# An antibody Fv against a Sphaerobacter DinB-like protein

The target is a DinB-like domain-containing protein from Sphaerobacter.

Target sequence: MHADNGLIERIETYWRELLKALEGIPEEHWLVPGAVGDWSVKDLLVHIAYWDADADARVRRIMAGKSPELPEDSSWEVHSVEAVAQRADWSLERAWSNLHETHAAMLATLQAAREAGTVIPPGVIDNCTYNHYAEHIADLHAYRERLGR

Starting Fv, numbered sequentially along each chain: VH: QVQLQQSGPGLVKPSQTLSLTCGISGDSITNEHSAWNWLRQSPSRGLEWLGRTYLNWDWKNDYAVSMKSRITINPDTSRNQFSLQLNSVTPEDTAVYYCARMPTRSYIHVDVALDVWGRGTLVTVSS VL: QSVLTQPPSASGTPGQRVTISCSGSSSNIGPFPVNWYQQVPGKPPKLLIYYNNKRASGVSDRFSGSKSGTSASLAISGLQSEDEADYYCEARDVKTKAYVFGGGTKLTVL

Computed backbone of the complex, before any changes:
Amino acid sequence: MHADNGLIERIETYWRELLKALEGIPEEHWLVPGAVGDWSVKDLLVHIAYWDADADARVRRIMAGKSPELPEDSSWEVHSVEAVAQRADWSLERAWSNLHETHAAMLATLQAAREAGTVIPPGVIDNCTYNHYAEHIADLHAYRERLGR
Amino acid sequence: QVQLQQSGPGLVKPSQTLSLTCGISGDSITNEHSAWNWLRQSPSRGLEWLGRTYLNWDWKNDYAVSMKSRITINPDTSRNQFSLQLNSVTPEDTAVYYCARMPTRSYIHVDVALDVWGRGTLVTVSS
Amino acid sequence: QSVLTQPPSASGTPGQRVTISCSGSSSNIGPFPVNWYQQVPGKPPKLLIYYNNKRASGVSDRFSGSKSGTSASLAISGLQSEDEADYYCEARDVKTKAYVFGGGTKLTVL
Repeated sequence: MHADNGLIERIETYWRELLKALEGIPEEHWLVPGAVGDWSVKDLLVHIAYWDADADARVRRIMAGKSPELPEDSSWEVHSVEAVAQRADWSLERAWSNLHETHAAMLATLQAAREAGTVIPPGVIDNCTYNHYAEHIADLHAYRERLGR
Repeated sequence: QVQLQQSGPGLVKPSQTLSLTCGISGDSITNEHSAWNWLRQSPSRGLEWLGRTYLNWDWKNDYAVSMKSRITINPDTSRNQFSLQLNSVTPEDTAVYYCARMPTRSYIHVDVALDVWGRGTLVTVSS
Repeated sequence: QSVLTQPPSASGTPGQRVTISCSGSSSNIGPFPVNWYQQVPGKPPKLLIYYNNKRASGVSDRFSGSKSGTSASLAISGLQSEDEADYYCEARDVKTKAYVFGGGTKLTVL
């Protein structure tokens, strides 16, 4: 078995499409609530970064010979809401920098795992990364459509 | 069309274990876009969510704090069903019990609701 | 007491608009979306509205939902006799780590 049978490339492919979808939203709208459910675009950045950090933590555990399971691993919607609420006073600039820094840290961990021959079980980070980006790409396209009306 | 079929005894004695099963047709218990829930309803407590099980690379359980010490929800993939076990029951556990599906686009996304319900099973806890 | 508060009853005549309120707190409705269910006597609940204002598949556009702060509202326009039922709001709650429901509102069509 291989460390990531193309996982990094797939993550980066969807990540680039996510950034394109974000750039399609005029920045004057990024703080307005309601882009995705109750959340603004800024809230969405915080949310995506949280799950990139979650993926990073799971891969680091696997590299240390541990189960990828994290505490309270079954209350995903609570973690999402709490992460956004705890960072509600972040500036857009801070949210944007955190998004990119967190993604870069996760990629460095994935590259280290690949170089070490670490096996990441299928499905462990798929929903935290590229599947998650795909869902929010669709959300951002829908938001852009609503704004252009 | 997704349907849920409940089964299990309607009378349980105090201190025993309440056990119910919910069969699934029209969906798979291993569908990573569905979570499988147990709830109950009584005149004194109204509707109560008890917990759920779902697959996200491995099986996860999420239980209400009030139930956590007594509840177990288990998948049975070979029969496409899931179960409820509630230990050490008292008359306060008398209720209509429901199983229900909670679809989601992603387990990380907060967009969840109970869209398909079983018919309900009245369980009476009495000596 | 229910974690979410609803009026125990509501009424209207055919063709009227009725609203049902749901009051929560910062531990539930504040940060979490609200769902609404209809329950006809003797039957299980049926999903009407999810994520504050989205209608479930097959639900008439006479039903609409809204959320403001820690409160939510279900509106039924063009009231019909088959709308007689119990209505429940629901949201996730961080304190109980459960999905919590209102006590229900019995709607009567006069």

All structures and binding outcomes here are computed predictions, and none has been measured experimentally.

## The surface around target Glu77

Round 1 tries VL Phe32Val + VL Tyr99Asn. The phenylalanine lies against target Glu77, Val78 and Val81, and the tyrosine hydrogen-bonds to Glu77. The variant ranks far worse than the starting baseline. It cannot be placed reliably on the target, and this pair alone does not show which substitution is responsible.

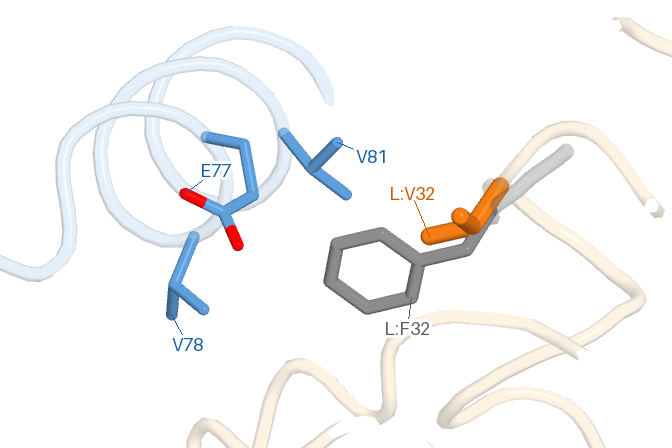
VL Phe32Val laid onto the baseline pose, with the old side chain gray, the new one orange, and target Glu77, Val78 and Val81 blue. Each close-up shows one of several predicted models, with close polar atoms joined by dashes; the discussion ignores those that don't recur across predictions.

In round 2, VL Tyr99Phe removes only the hydroxyl that bonds to target Glu77. The change is predicted to be tolerated, and the baseline stays. The ring now just grazes Glu77, so the hydrogen bond appears dispensable.

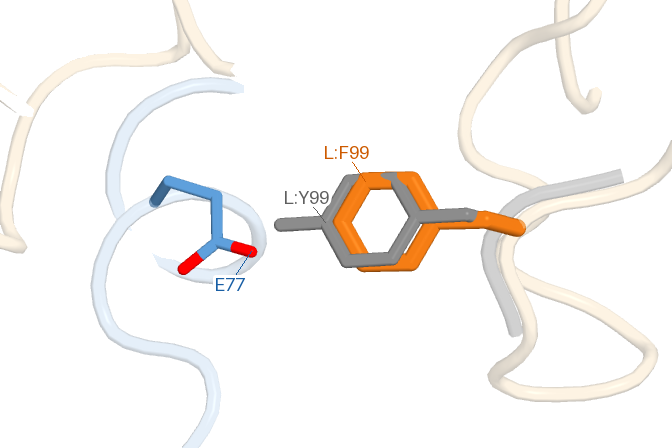
VL Tyr99Phe beside target Glu77.

Round 3, VH Arg52Pro, replaces an arginine that forms a salt bridge with target Glu77, rests on Trp76 and hydrogen-bonds to the Ser74 backbone. The modelled interface deteriorates sharply. Proline makes no lasting contact, and nearby VH Tyr54 loses its packing on target Ser74 and Trp76. The lost arginine contacts probably matter, though proline may also distort the loop.

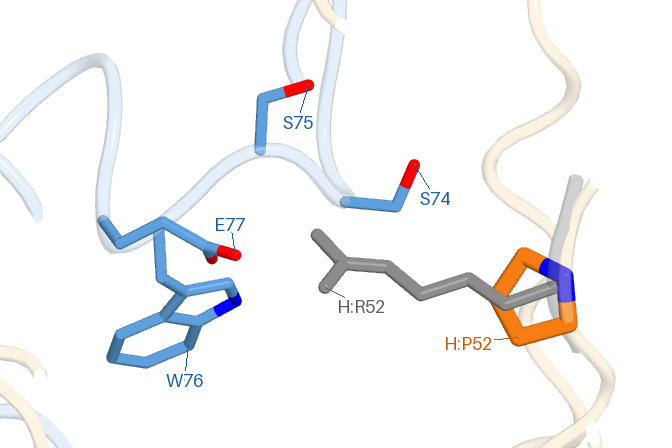
VH Arg52Pro with target Ser74, Ser75, Trp76 and Glu77.

Round 4 revisits the tyrosine bonded to target Glu77 with VL Tyr99Thr. It ranks about level and is not kept. Threonine has no steady hold on the target, suggesting that even the ring is optional.

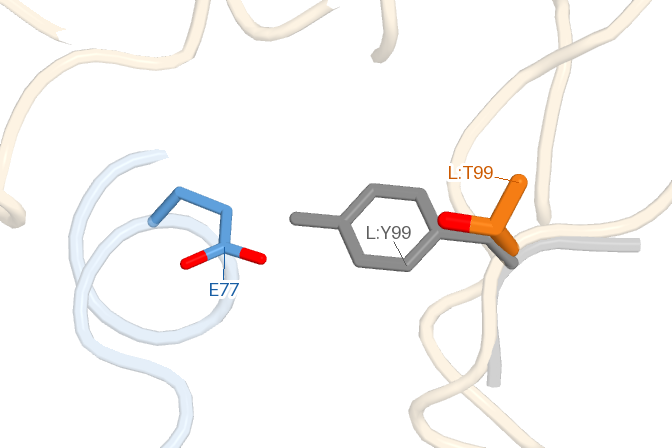
VL Tyr99Thr near target Glu77.

Round 5 combines VH Lys60Tyr + VL Phe32Arg. The lysine pairs with target Asp73, touches Ser74 and sits near the like-charged Arg58, while the phenylalanine covers target Glu77, Val78 and Val81. The pair is computed to be strongly unfavorable, and no dependable pose emerges. Arginine may suit the two valines poorly, but the loss of the lysine could also contribute.

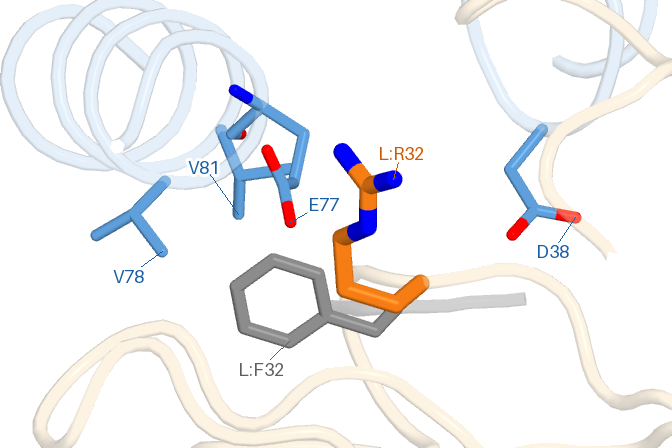
VL Phe32Arg laid onto the baseline pose, with target Asp38, Glu77, Val78 and Val81.

In round 6, VH Arg52Ser + VL Arg92His replaces both arginines that form salt bridges with target Glu77. This is predicted to be severely damaging, and the binding geometry becomes uncertain. A plausible reason is that the carboxylate needs at least one positive partner.

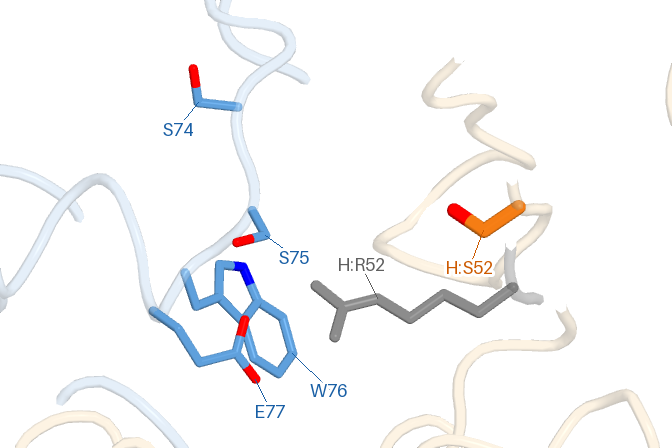
VH Arg52Ser with target Ser74, Ser75, Trp76 and Glu77.

## CDR-H3 and the flanking loops

Round 7 tests VH Ile108Glu, where isoleucine contacts target Trp51 and His132 and its backbone bonds to Ser80. The ranking hardly moves, so the baseline stands. Glutamate only brushes target Trp76 and Glu77. New hydrogen bonds elsewhere, including one from VH Glu32 to target Asn127, may offset the lost packing.

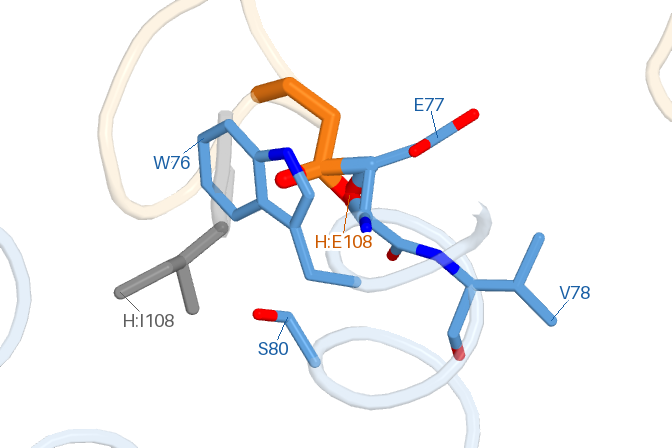
VH Ile108Glu, with the old binder laid onto the new pose, near target Trp76, Glu77, Val78 and Ser80.

Round 8 makes VL Phe32Val alone, removing the ring that covers target Glu77, Val78 and Val81. It ranks far worse and yields no trustworthy pose. This substitution is therefore enough to account for round 1, probably because valine is too short to cover the nonpolar patch.

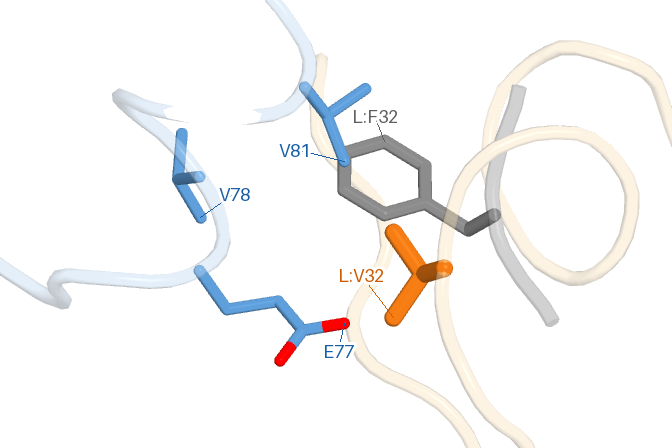
VL Phe32Val with target Glu77, Val78 and Val81.

Round 9 introduces VH Asp58Arg + VH His109Pro. The aspartate sits near target Glu69, another negative charge, while the histidine touches target His136 and makes a backbone hydrogen bond to Trp76. The modelled interface improves, and this becomes the baseline. VH Arg58 forms a salt bridge with target Glu69, and VH Pro109 meets target Val81. Turning repulsion into attraction is a likely benefit, and proline may stiffen CDR-H3, but their effects are not separated.

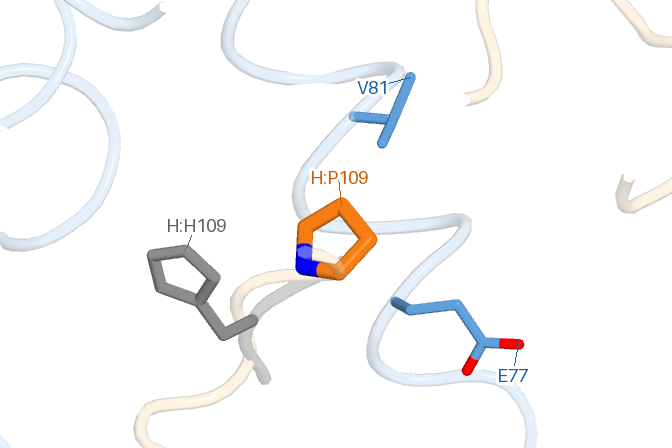
VH His109Pro, with the old binder laid onto the new pose, beside target Glu77 and Val81.

Round 10 applies VH Arg58Gly + VH Ile108Lys. The arginine pairs with target Glu69, and the isoleucine in this baseline lies among target Val36, Trp39, His47 and His136. The result is computed to be highly unfavorable, with no reliable pose. Glycine cannot keep the salt bridge, and lysine may be costly to bury among these side chains; either could explain the drop.

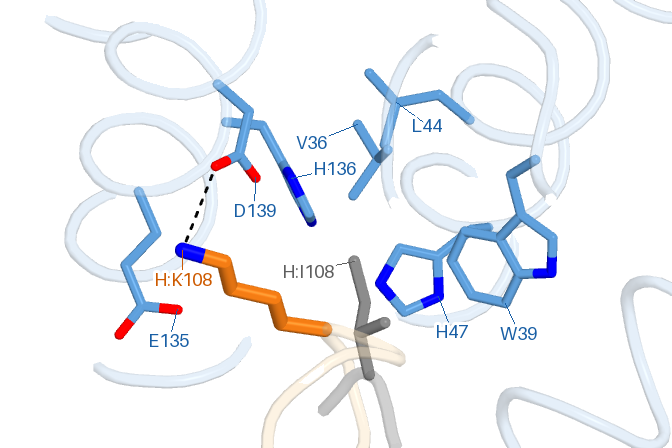
VH Ile108Lys with target Val36, Trp39, Leu44, His47, Glu135, His136 and Asp139.

## Target Trp76 to Val78 and the helix bearing Glu135

In round 11, VL Arg92Tyr replaces a residue that pairs with target Glu77 and leans on Val78. It is predicted to be tolerated but is not carried forward. Tyrosine keeps the Val78 contact without the salt bridge, perhaps because VH Arg52 still supplies a positive charge.

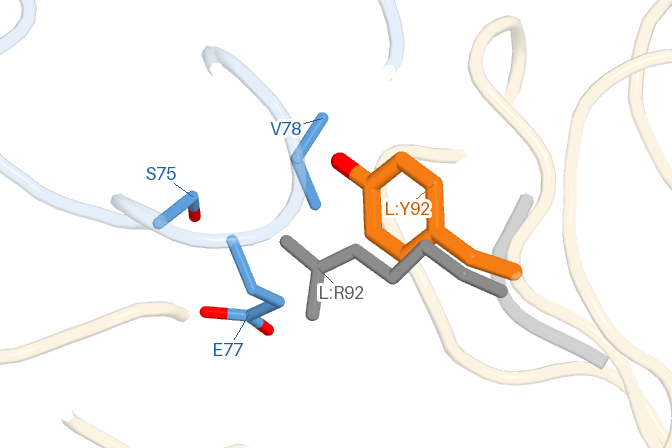
VL Arg92Tyr with target Ser75, Glu77 and Val78.

Round 12 makes VH Ser106Leu. The serine side chain hydrogen-bonds to target Glu135, and its backbone bonds to target His47, His132 and Glu135. The variant ranks better and becomes the baseline. Leucine retains the backbone bond to Glu135 and nestles against target Asn127, Asn131, His132 and Glu135. Broader packing along this helix seems to outweigh the lost bonds, since even polar residues offer carbon surface to a leucine.

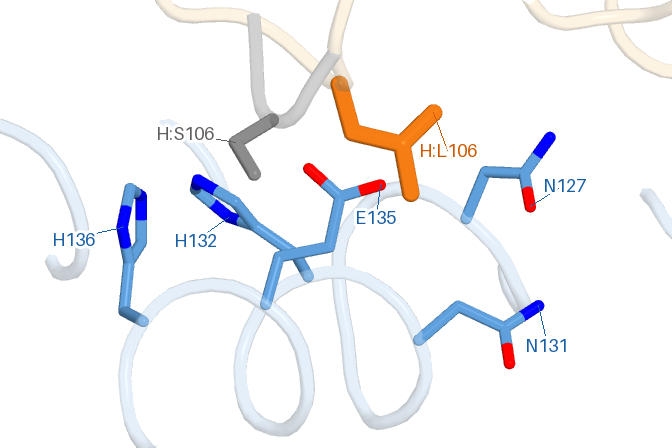
VH Ser106Leu with target Asn127, Asn131, His132, Glu135 and His136.

Round 13 joins VH Ala35Met + VL Arg92Leu. The alanine has no consistent target contact, whereas the arginine engages target Glu77 and Val78. The pair is predicted to be advantageous, and both enter the baseline. Methionine reaches target Trp76 and leucine rests against Glu77, although polar contacts from VH to target Asp73 and Ser74 disappear. Added nonpolar packing may explain the gain, which cannot be assigned to either substitution alone.

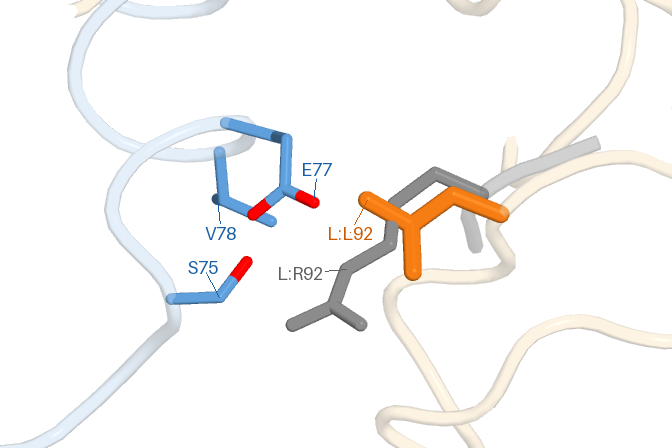
VL Arg92Leu with target Ser75, Glu77 and Val78.

Round 14 shortens two side chains with VH Glu32Asp + VL Val94Ser. The glutamate hydrogen-bonds to target Asn127, and the valine touches target Val78. The computed effect is neutral, leaving the baseline in place. Both new residues make only glancing contact, while VH His33 gains a hydrogen bond to target Glu135. The original contacts may be minor, or the new bond may compensate.

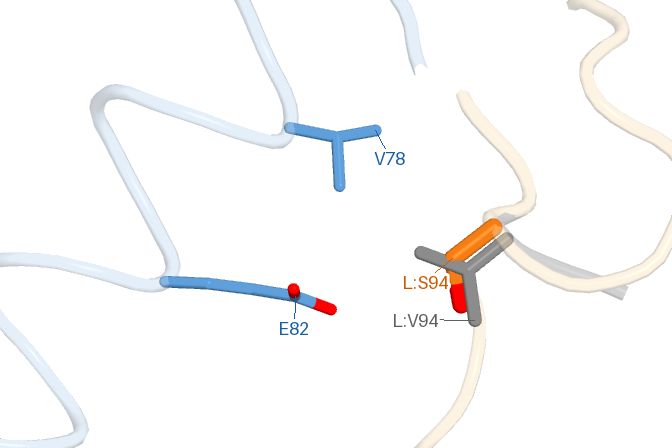
VL Val94Ser near target Val78 and Glu82.

In round 15, VH Tyr54Asn removes a ring that lies against target Trp76. The modelled interface deteriorates. Asparagine finds no stable partner, and a new contact between VH Tyr107 and target Trp76 apparently does not replace the lost aromatic packing.

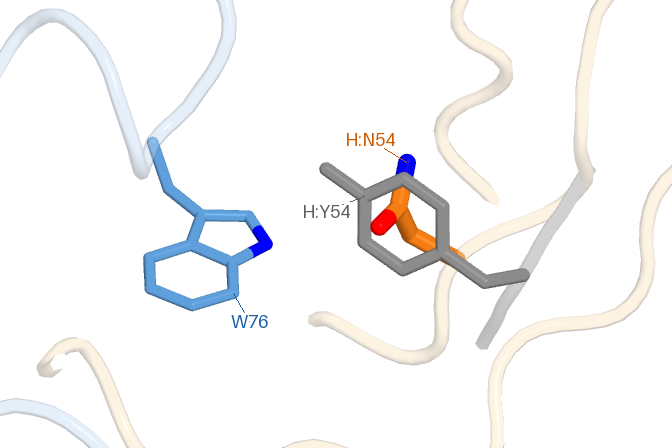
VH Tyr54Asn beside target Trp76.

## The target loop around Asp38 and its neighboring helices

Round 16 tries VH Arg105Asn + VL Tyr51His. The arginine forms salt bridges with target Glu135 and Asp139, while the tyrosine covers target Gly37 and Asp38 and bonds to the Asp38 backbone. This variant ranks worse. Histidine still touches and hydrogen-bonds to Asp38, but asparagine scarcely reaches Glu135. Lost charge pairing is thus the likelier cause, though it is not tested alone.

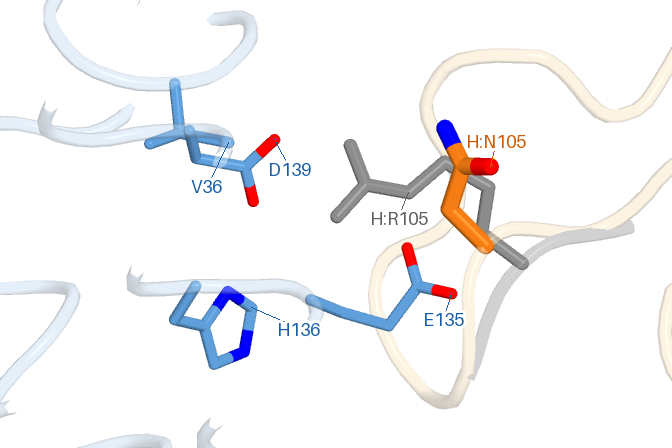
VH Arg105Asn with target Val36, Glu135, His136 and Asp139.

Round 17 makes VH Leu106Phe + VH Ile108Ser. The leucine lies along target Asn127, Asn131, His132 and Glu135, and the isoleucine contacts target Val36, Trp39 and His136. The pair ranks about the same and is not adopted. Phenylalanine keeps the leucine's contacts except His132, serine hydrogen-bonds to target His47 and His136, and VH Pro109 picks up target Trp39. Polar bonds seem able to stand in for some packing here.

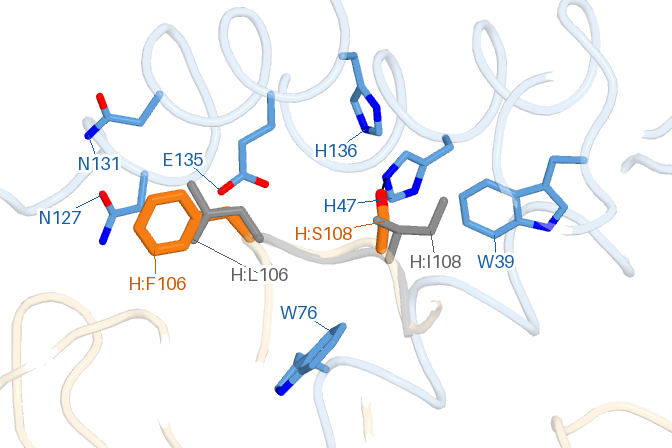
VH Leu106Phe + VH Ile108Ser with target Trp39, His47, Trp76, Asn127, Asn131, Glu135 and His136.

## The whole interface

The best design is the baseline from round 13, which ranks far better than the start and has a confidently predicted interface. It carries VH Ala35Met + VH Asp58Arg + VH Ser106Leu + VH His109Pro + VL Arg92Leu.

Final Fv: VH: QVQLQQSGPGLVKPSQTLSLTCGISGDSITNEHSMWNWLRQSPSRGLEWLGRTYLNWRWKNDYAVSMKSRITINPDTSRNQFSLQLNSVTPEDTAVYYCARMPTRLYIPVDVALDVWGRGTLVTVSS VL: QSVLTQPPSASGTPGQRVTISCSGSSSNIGPFPVNWYQQVPGKPPKLLIYYNNKRASGVSDRFSGSKSGTSASLAISGLQSEDEADYYCEALDVKTKAYVFGGGTKLTVL

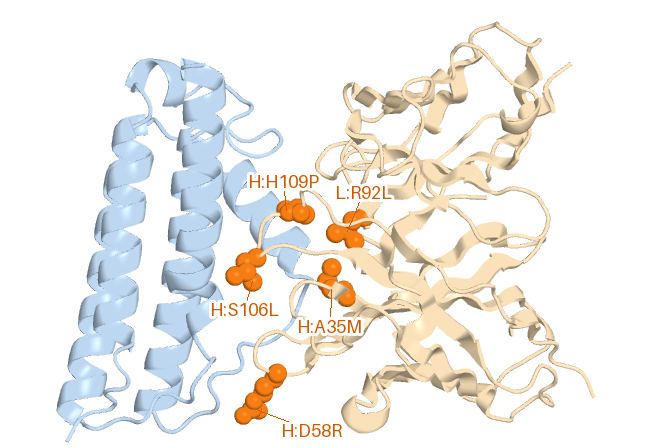
The final complex, with the target pale blue, the binder pale orange and side chains that differ from the start as orange spheres.

The predictions favor a binder that meets this target's acidic residues with positive charge: VH Arg52 at target Glu77, VH Arg58 at target Glu69, and VH Arg105 at target Glu135 and Asp139. Support for the latter two comes only from paired substitutions.

They also favor substantial nonpolar or aromatic side chains. Single substitutions support VL Phe32 over target Val78 and Val81, VH Tyr54 against target Trp76, and VH Leu106 along the helix bearing target Glu135. VH Met35, VH Pro109 and VL Leu92 add packing as members of favorable pairs. There is more freedom at VL positions 92, 94 and 99 and VH positions 32 and 108, each of which accepts some replacement.

The predictions argue against shrinking VL Phe32 or VH Tyr54, placing proline at VH position 52, or stripping target Glu77 of both arginine partners. With less certainty, they also disfavor a negative charge beside target Glu69 and a lysine at VH position 108.